Engineer: A tryptophan juts from a helix at this site on signal peptidase I, from Gammaproteobacteria. The target sequence is: MLQGMIYSNETALWKSILHNQKQAWLKMHSGSMSPLMPTGAYIFVKYLEHKKIRVGDIVLYIDENQLVAHRILKVNTAKNQCLQGGDSSPITSIISIDNIIGVIEKIKVNDKEFDISDHHGLSLIITLSSLLITYVRPFSPKAGHLLHRVKIRLVHKIVKYLL

The starting minibinder, in which all swaps are made, is: SVLLLPYSFVDPSADGEQSKKALRASVEEFVENQGPLTEDERQEVRAVARAAFQNLSPEEIDAILDEIFEEFRRRQ

Predicted structure:
């Protein structure tokens, strides 16, 4: 189908651009990483060469025919896999490290730039709470949803204070 | 939820000659991997390139892409 091929060509071309230019500013089209990276934010992505993927990093990966920016919650080097999720979602899933093409270093919102490396404490809080939610949800969906709501309020307050 | 990103470069300090080289290398790599493109697909490539290399004029981008597409056609 021509529609599917055009969509696939788009992600393949962006991968090639990032590979050859080594870095790019991209615009967030979704709120899945809110509040830190809201819809309309610009993100500065570096091509992933030899760098290790670290827990708490925000990565750019290819999911079928889409580019996705999500947070790494666990790394399983032996299986070549990561657990990842969006900051605004209680849902997490495993991806192949081979599908990760870049790491987000900076964000720009309303002409103000923020270096993500300056906010390791926030990354740790989000990562740990997301892991807790992931662990709790299968045993108690209600507790998982409550924890997620608490996490979102906490993260929103922290982001507002820091930014 | 899955994020679908628009494609834009917002680095006004990018060197024009480096950008031309990156554009050429990127599109050559892409065409090599994807094979023959329809006219609709070539138009999509132009749209992505214009979004990605905003420091280059549309005329510069189109000239580079036209060269690549013609080179690829001749290699058939």
């Amino acid at each position: 189908m021509l529609q599917g091929m055009i969509y696939s060509n788009e992600t393949a071309l962006w991968k090639s651009i990032l590979h050859n230019q080594k870095q790019a500013w991209l615009k967030m089209h979704s709120g899945s990483m809110s509040p830190l990276m809201p819809t309309g934010a610009y993100i500065f992505v570096k091509y992933l060469e030899h760098k290790k993927i670290r827990v708490g990093d925000i990565v750019l990966y290819i999911d079928e025919n889409q580019l996705v920016a999500h947070r790494i919650l666990k790394v399983n080097t032996a299986k070549n896999q990561c657990l990842q999720g969006g900051d605004s979602s209680p849902i997490t899933s495993i991806i192949s490290i081979d599908n990760i093409i870049g790491v987000i270093e900076k964000i720009k919102v309303n002409d103000k730039e923020f270096d993500i490396s300056d906010h390791h404490g926030l990354s740790l809080i989000i990562t740990l709470s997301s892991l807790l939610i992931t662990y709790v949800r299968p045993f108690s969906p209600k507790a998982g949803h409550l924890l997620h709501r608490v996490k979102i309020r906490l993260v929103h307050k922290i982001v507002k204070y820091l930014l | 939820s899955v994020l679908l990103l628009p494609y834009s470069f917002v680095d006004p300090s990018a060197d024009g000659e480096q950008s031309k080289k990156a554009l050429r290398a990127s599109v050559e790599e892409f065409v090599e991997n994807q094979g023959p493109l329809t006219e609709d697909e070539r138009q999509e490539v132009r749209a992505v390139a214009r979004a990605a290399f905003q420091n280059l004029s549309p005329e510069e981008i189109d000239a580079i892409l036209d060269e690549i597409f013609e080179e690829f056609r001749r290699r058939q």

Analyst: That is the target's Trp14. Two binder helices lie against its helix, and the binder's N-terminal loop follows a nearby strand. However plausible, these structures and binding effects are computed, not measured.

Engineer: Would Pro6 to Leu, Val10 to Tyr and Ser26 to Gln be a gain or a loss for binding?

Analyst: A large predicted loss. The original residues touch the target's Lys27 and His29, Trp25, and Ser16 and Ile17, respectively. Bulkier replacements may crowd them, but the candidate cannot be placed reliably.

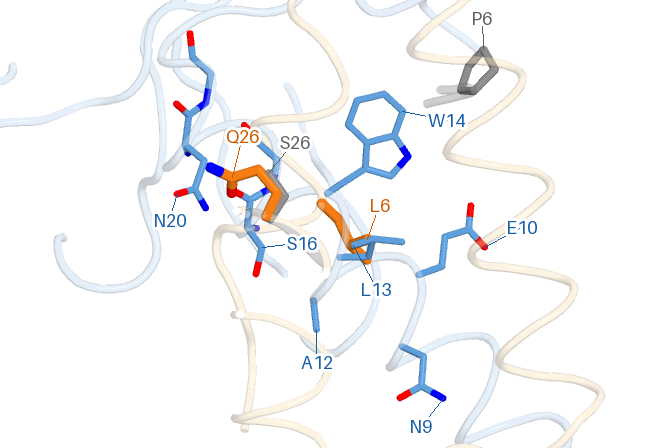
Pro6 to Leu and Ser26 to Gln overlaid on the earlier pose near target Trp14, Ser16 and Ile17, with old side chains gray, new ones orange and target residues blue. Only one of the repeated predictions is pictured each time, with dashes for its possible hydrogen bonds; the discussion ignores those that don't recur across predictions.

Engineer: Should Ser1 to Glu, Tyr7 to Ala and Glu29 to Asn be avoided?

Analyst: Together, yes: predicted binding drops sharply. The binder's Tyr7 rests on target Trp14, and its Glu29 hydrogen-bonds to target His19 and Asn20. Shorter replacements may not reach, though their placement is uncertain.

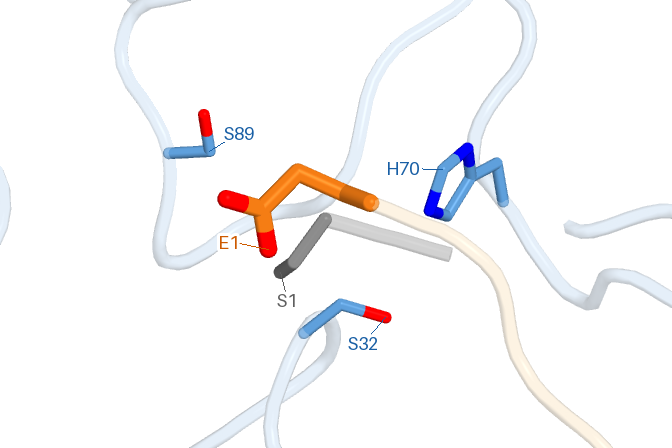
Ser1 to Glu near target Ser32 and His70.

Engineer: Is the candidate with Val2 to Ala, Gln34 to Met and Glu44 to Asp a stronger binder?

Analyst: No, it is predicted to be weaker. Alanine gives up valine's packing against target Gln66, and the aspartate lies near target Glu10, where like charges may repel.

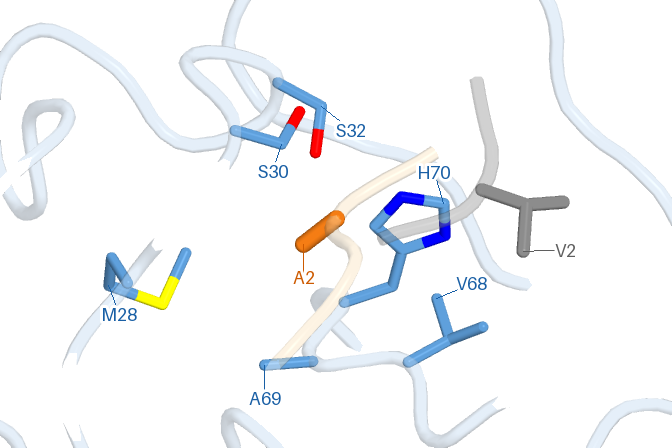
Val2 to Ala near target Met28 and Ser30, with the old binder superposed.

Engineer: Do Phe9 to Ile, Ala25 to Val and Phe30 to Leu bring a gain or a loss?

Analyst: A large computed loss, with no trustworthy pose. Two rings disappear, the loop's from target Trp14, Ile17, Gln21 and Ala24, and the first helix's from target Asn9, Ala12 and Leu13. Branched side chains may cover these surfaces less well.

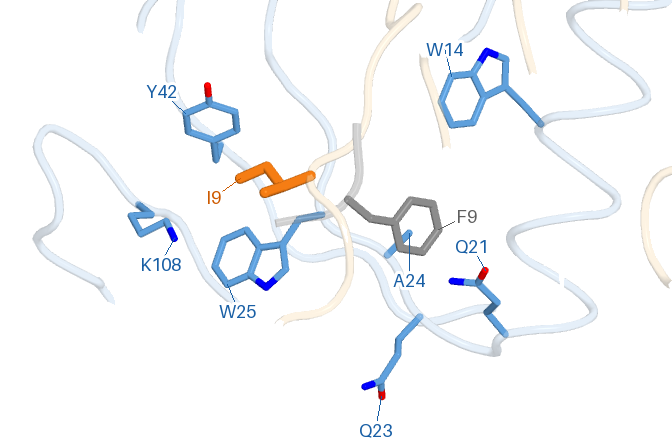
Phe9 to Ile near target Trp14, Gln21 and Ala24.

Engineer: Should I avoid Glu29 to Ser, Asp40 to Ser and Val48 to Ala?

Analyst: As a set, yes: modelled binding falls steeply. Serine lacks glutamate's hydrogen bonds to target His19 and Asn20. On the second helix, alanine loses valine's hydrophobic contact with target Leu13 and Trp14. Either could matter.

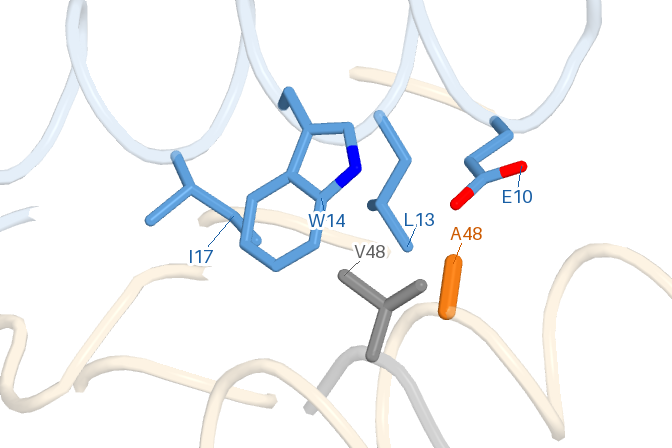
Val48 to Ala near target Leu13 and Trp14.

Engineer: Do Leu3 to Asn, Leu4 to Pro and Val10 to Ile make a stronger binder?

Analyst: No, it is expected to bind about as well. Yet the loop sheds packing on target Trp25, Met28 and His29, among others, so the contacts don't explain the tie.

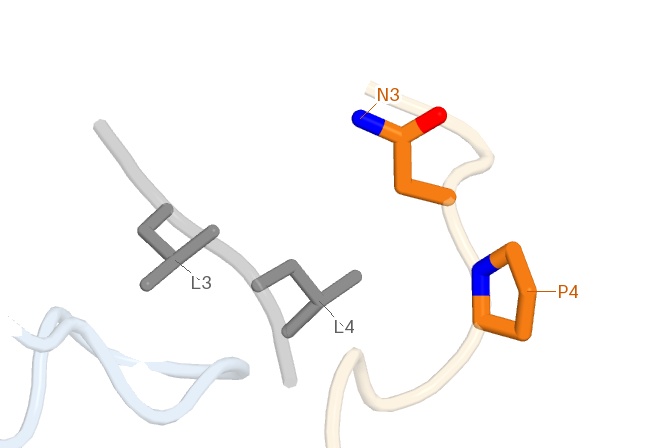
Leu3 to Asn and Leu4 to Pro, with the old binder superposed and no target residue close enough to draw.

Engineer: Would Leu4 to Gln, Val10 to Ile and Asp40 to Leu help or hurt?

Analyst: Neither, by prediction. Glutamine reaches target Gln66 and isoleucine adds target Tyr42, perhaps offsetting loop contacts lost at target Leu26 and Lys27. The start remains the working design.

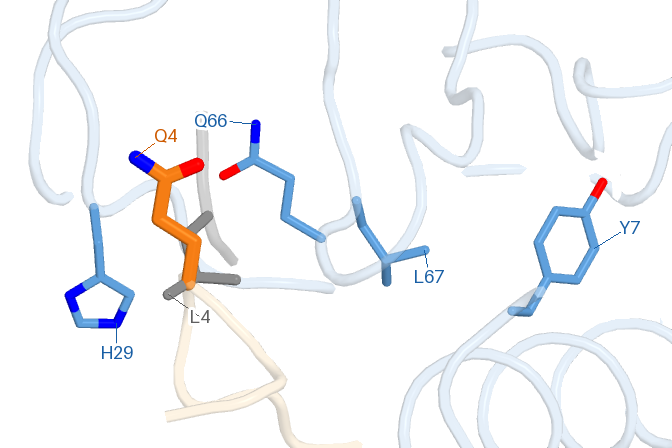
Leu4 to Gln near target His29 and Gln66.

Engineer: Should Ala22 to Asn, Ser26 to Ala and Val31 to Leu be avoided?

Analyst: No, they boost predicted binding, and this becomes the working design. All lie in the first helix. Alanine keeps serine's contacts with target Ser16 and Ile17, and may suit the nonpolar isoleucine better. The asparagine only grazes the target and the leucine makes no lasting contact, but no swap can be credited alone.

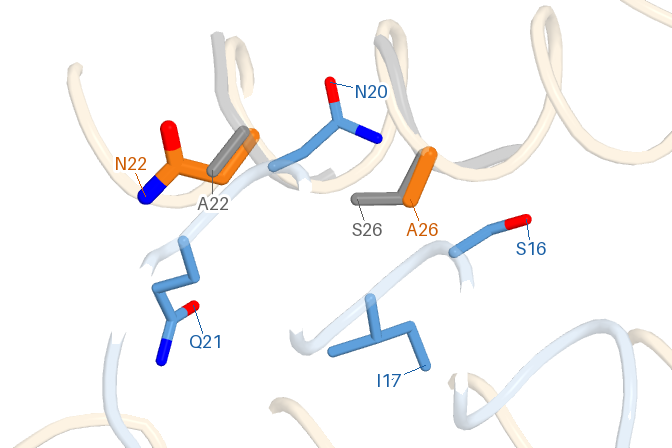
Ser26 to Ala and Ala22 to Asn near target Ser16, Ile17, Asn20 and Gln21.

Engineer: Is binding stronger with Tyr7 to Ile, Val10 to Ala and Phe30 to Asp?

Analyst: No, it is modelled as far weaker. Aspartate loses the ring's packing on target Asn9 and Ala12 and puts a charge against target Leu13, probably at a cost. Alanine loses valine's contact with target Gln21.

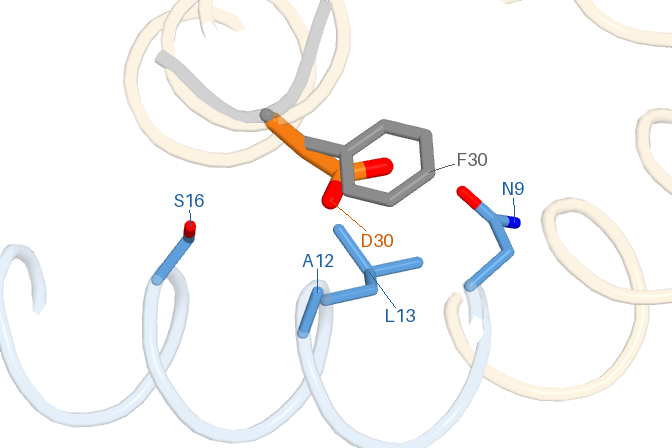
Phe30 to Asp near target Asn9, Ala12 and Leu13.

Engineer: Are Pro6 to Leu, Asn22 to Gly and Glu41 to Leu a gain or a loss?

Analyst: A large predicted loss. Binder position 6 shifts from target Lys27 to His29, and binder positions 41 and 34 both stop hydrogen-bonding to target Asn9. Glycine may also loosen the first helix.

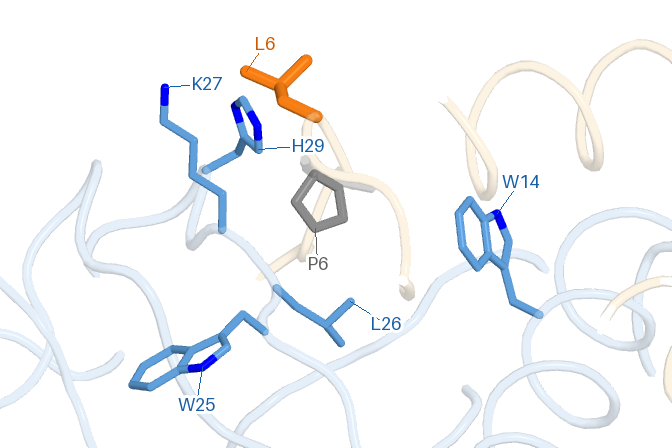
Pro6 to Leu near target Lys27 and His29.

Engineer: Should I pass over Val2 to Ile, Phe30 to Leu and Glu41 to Asp?

Analyst: Yes, computed binding drops. Aspartate keeps the hydrogen bond to target Asn9, but leucine falls short of that residue, which the ring reaches. Isoleucine only brushes target Gln66, and the binder's Ser1 loses its backbone bond to target His70.

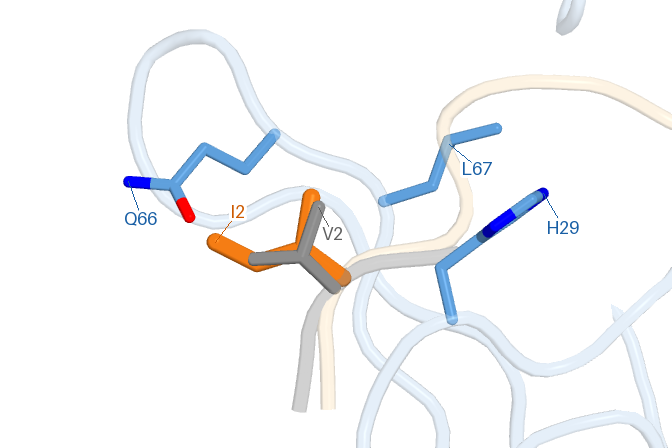
Val2 to Ile near target Gln66.

Engineer: Does the candidate with Pro6 to Lys, Phe30 to Tyr and Gln34 to Asn bind more strongly?

Analyst: No, far more weakly in the predictions. Tyrosine keeps the ring's contacts and adds a hydrogen bond to target Asn9. However, the shorter asparagine loses glutamine's bond to that residue, and lysine replaces proline's packing on target Lys27 with a possibly repulsive charge.

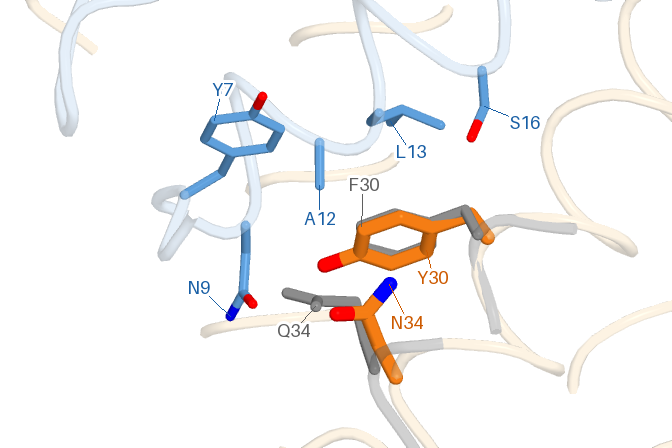
Phe30 to Tyr and Gln34 to Asn near target Asn9 and Ala12.

Engineer: Would Leu4 to Phe, Leu5 to Lys and Phe9 to Thr be a gain or a loss?

Analyst: Neither, as modelled. Threonine gives up target Gln21 and Ala24, while the new phenylalanine settles among target Leu26, Met28, Ile43, Leu60 and Leu67, and lysine meets target His29. The new hydrophobic packing may compensate for the old.

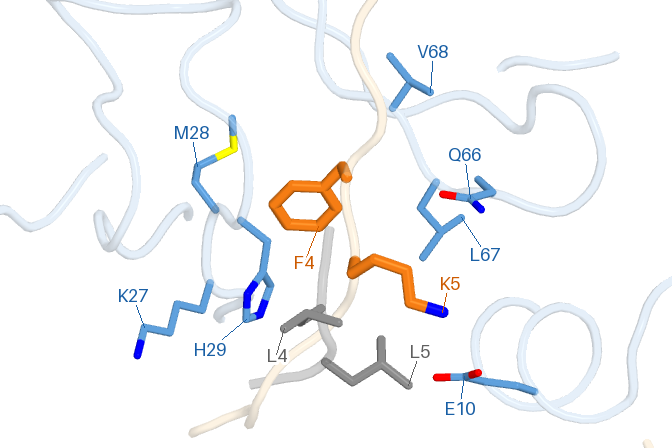
Leu4 to Phe and Leu5 to Lys near target Met28, His29 and Leu67, with the old binder superposed.

Engineer: Should Ala26 to Gly, Phe30 to Val and Ala52 to Gly be avoided?

Analyst: Yes, predicted binding drops sharply. Each swap trims a helical side chain, losing packing on target Ile17, Asn9 and Trp14, respectively. The glycines may also destabilize the helices.

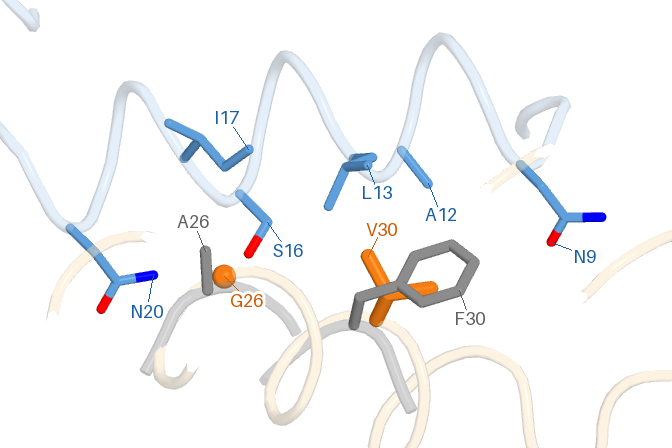
Phe30 to Val and Ala26 to Gly near target Asn9, Leu13 and Ile17.

Engineer: Do Leu3 to Asp, Ser8 to Gly and Phe9 to Tyr make a stronger binder?

Analyst: Yes, stronger by prediction, and it becomes the working design. Tyrosine pairs backbone to backbone with target Trp25, packs against target Trp25 and Tyr42, and hydrogen-bonds to target Lys108. Glycine's flexibility may permit that arrangement, which seems to outweigh leucine's lost contacts with target Met28, Leu67 and Ala69.

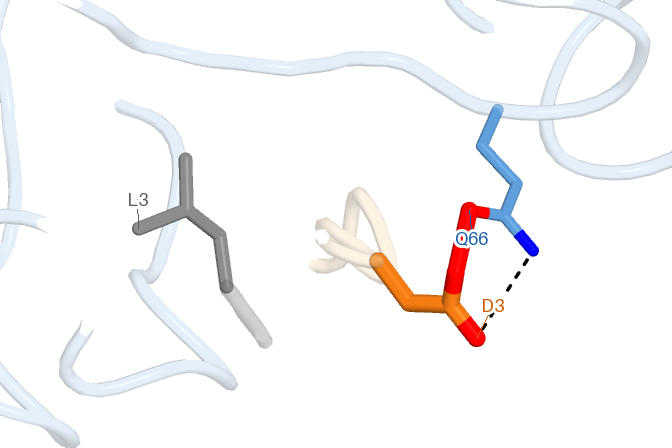
Leu3 to Asp near target Gln66, with the old binder superposed.

Engineer: Would Leu4 to Phe, Gly8 to Ser and Tyr9 to Thr help or hurt?

Analyst: They hurt predicted binding. Threonine moves to target Trp14 and Ala24, abandoning tyrosine's strand pairing and aromatic packing. Phenylalanine's new contacts with target Asn65 and Gln66 apparently don't make up the difference.

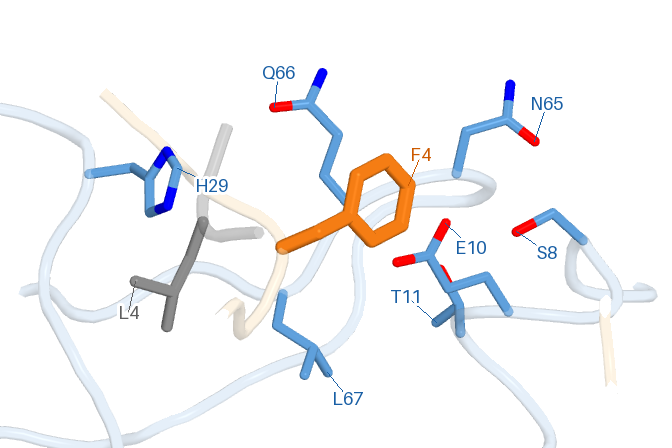
Leu4 to Phe near target Asn65 and Gln66.

Engineer: Should I avoid Pro6 to Leu, Gln34 to Glu and Val45 to Thr?

Analyst: Not necessarily; the predicted effect is neutral, and the working design stands. Leucine, like proline here, only skims the target. Glutamate loses hydrogen bonds to target Tyr7 and Asn9, and threonine eases off target Leu13, so the contacts leave this tolerance unexplained.

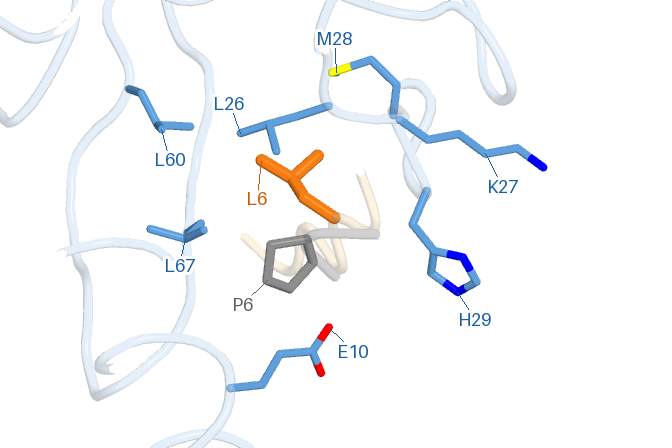
Pro6 to Leu near target Glu10, Lys27 and His29.

Engineer: Which design is best overall?

Analyst: The one carrying Leu3 to Asp, Ser8 to Gly, Phe9 to Tyr, Ala22 to Asn, Ser26 to Ala and Val31 to Leu. It is predicted to bind far better than the start, with a confidently modelled interface. Its sequence is: SVDLLPYGYVDPSADGEQSKKNLRAAVEEFLENQGPLTEDERQEVRAVARAAFQNLSPEEIDAILDEIFEEFRRRQ

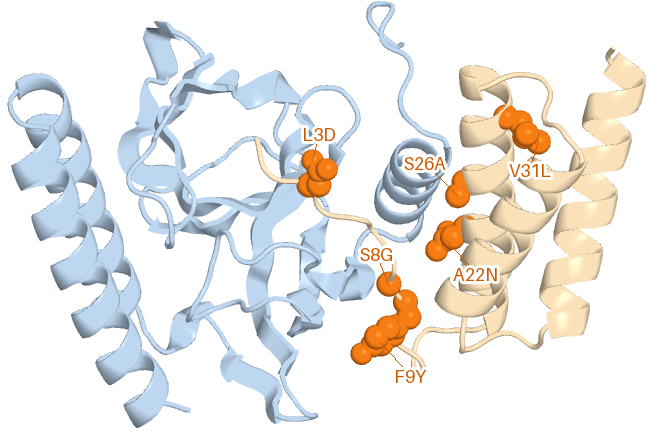
The final complex, with the target pale blue, the binder pale orange and side chains changed from the start as orange spheres.

Engineer: What does this target want from a binder?

Analyst: The predictions favor nonpolar cover for its Leu13, Trp14 and Ile17, supplied by the binder's small Ala26 and Ala52, aromatic Phe30 and Phe53, and Val48. Around that patch they favor polar partners: binder Glu29 for target Ser16, His19 and Asn20, binder Asn22 for target Gln21, and binder Glu41 for target Asn9. In the loop, binder Tyr7 and Tyr9, with glycine between them, pair with the target strand at Lys27 and Trp25. Binder positions 3 to 5 are more forgiving.

Because the swaps come in groups, individual roles are inferences. Still, every candidate replacing binder Phe30 or shortening Glu29 fares worse. The predictions favor keeping both, and avoiding glycine in the contacting helices or a charge pressed against target Leu13.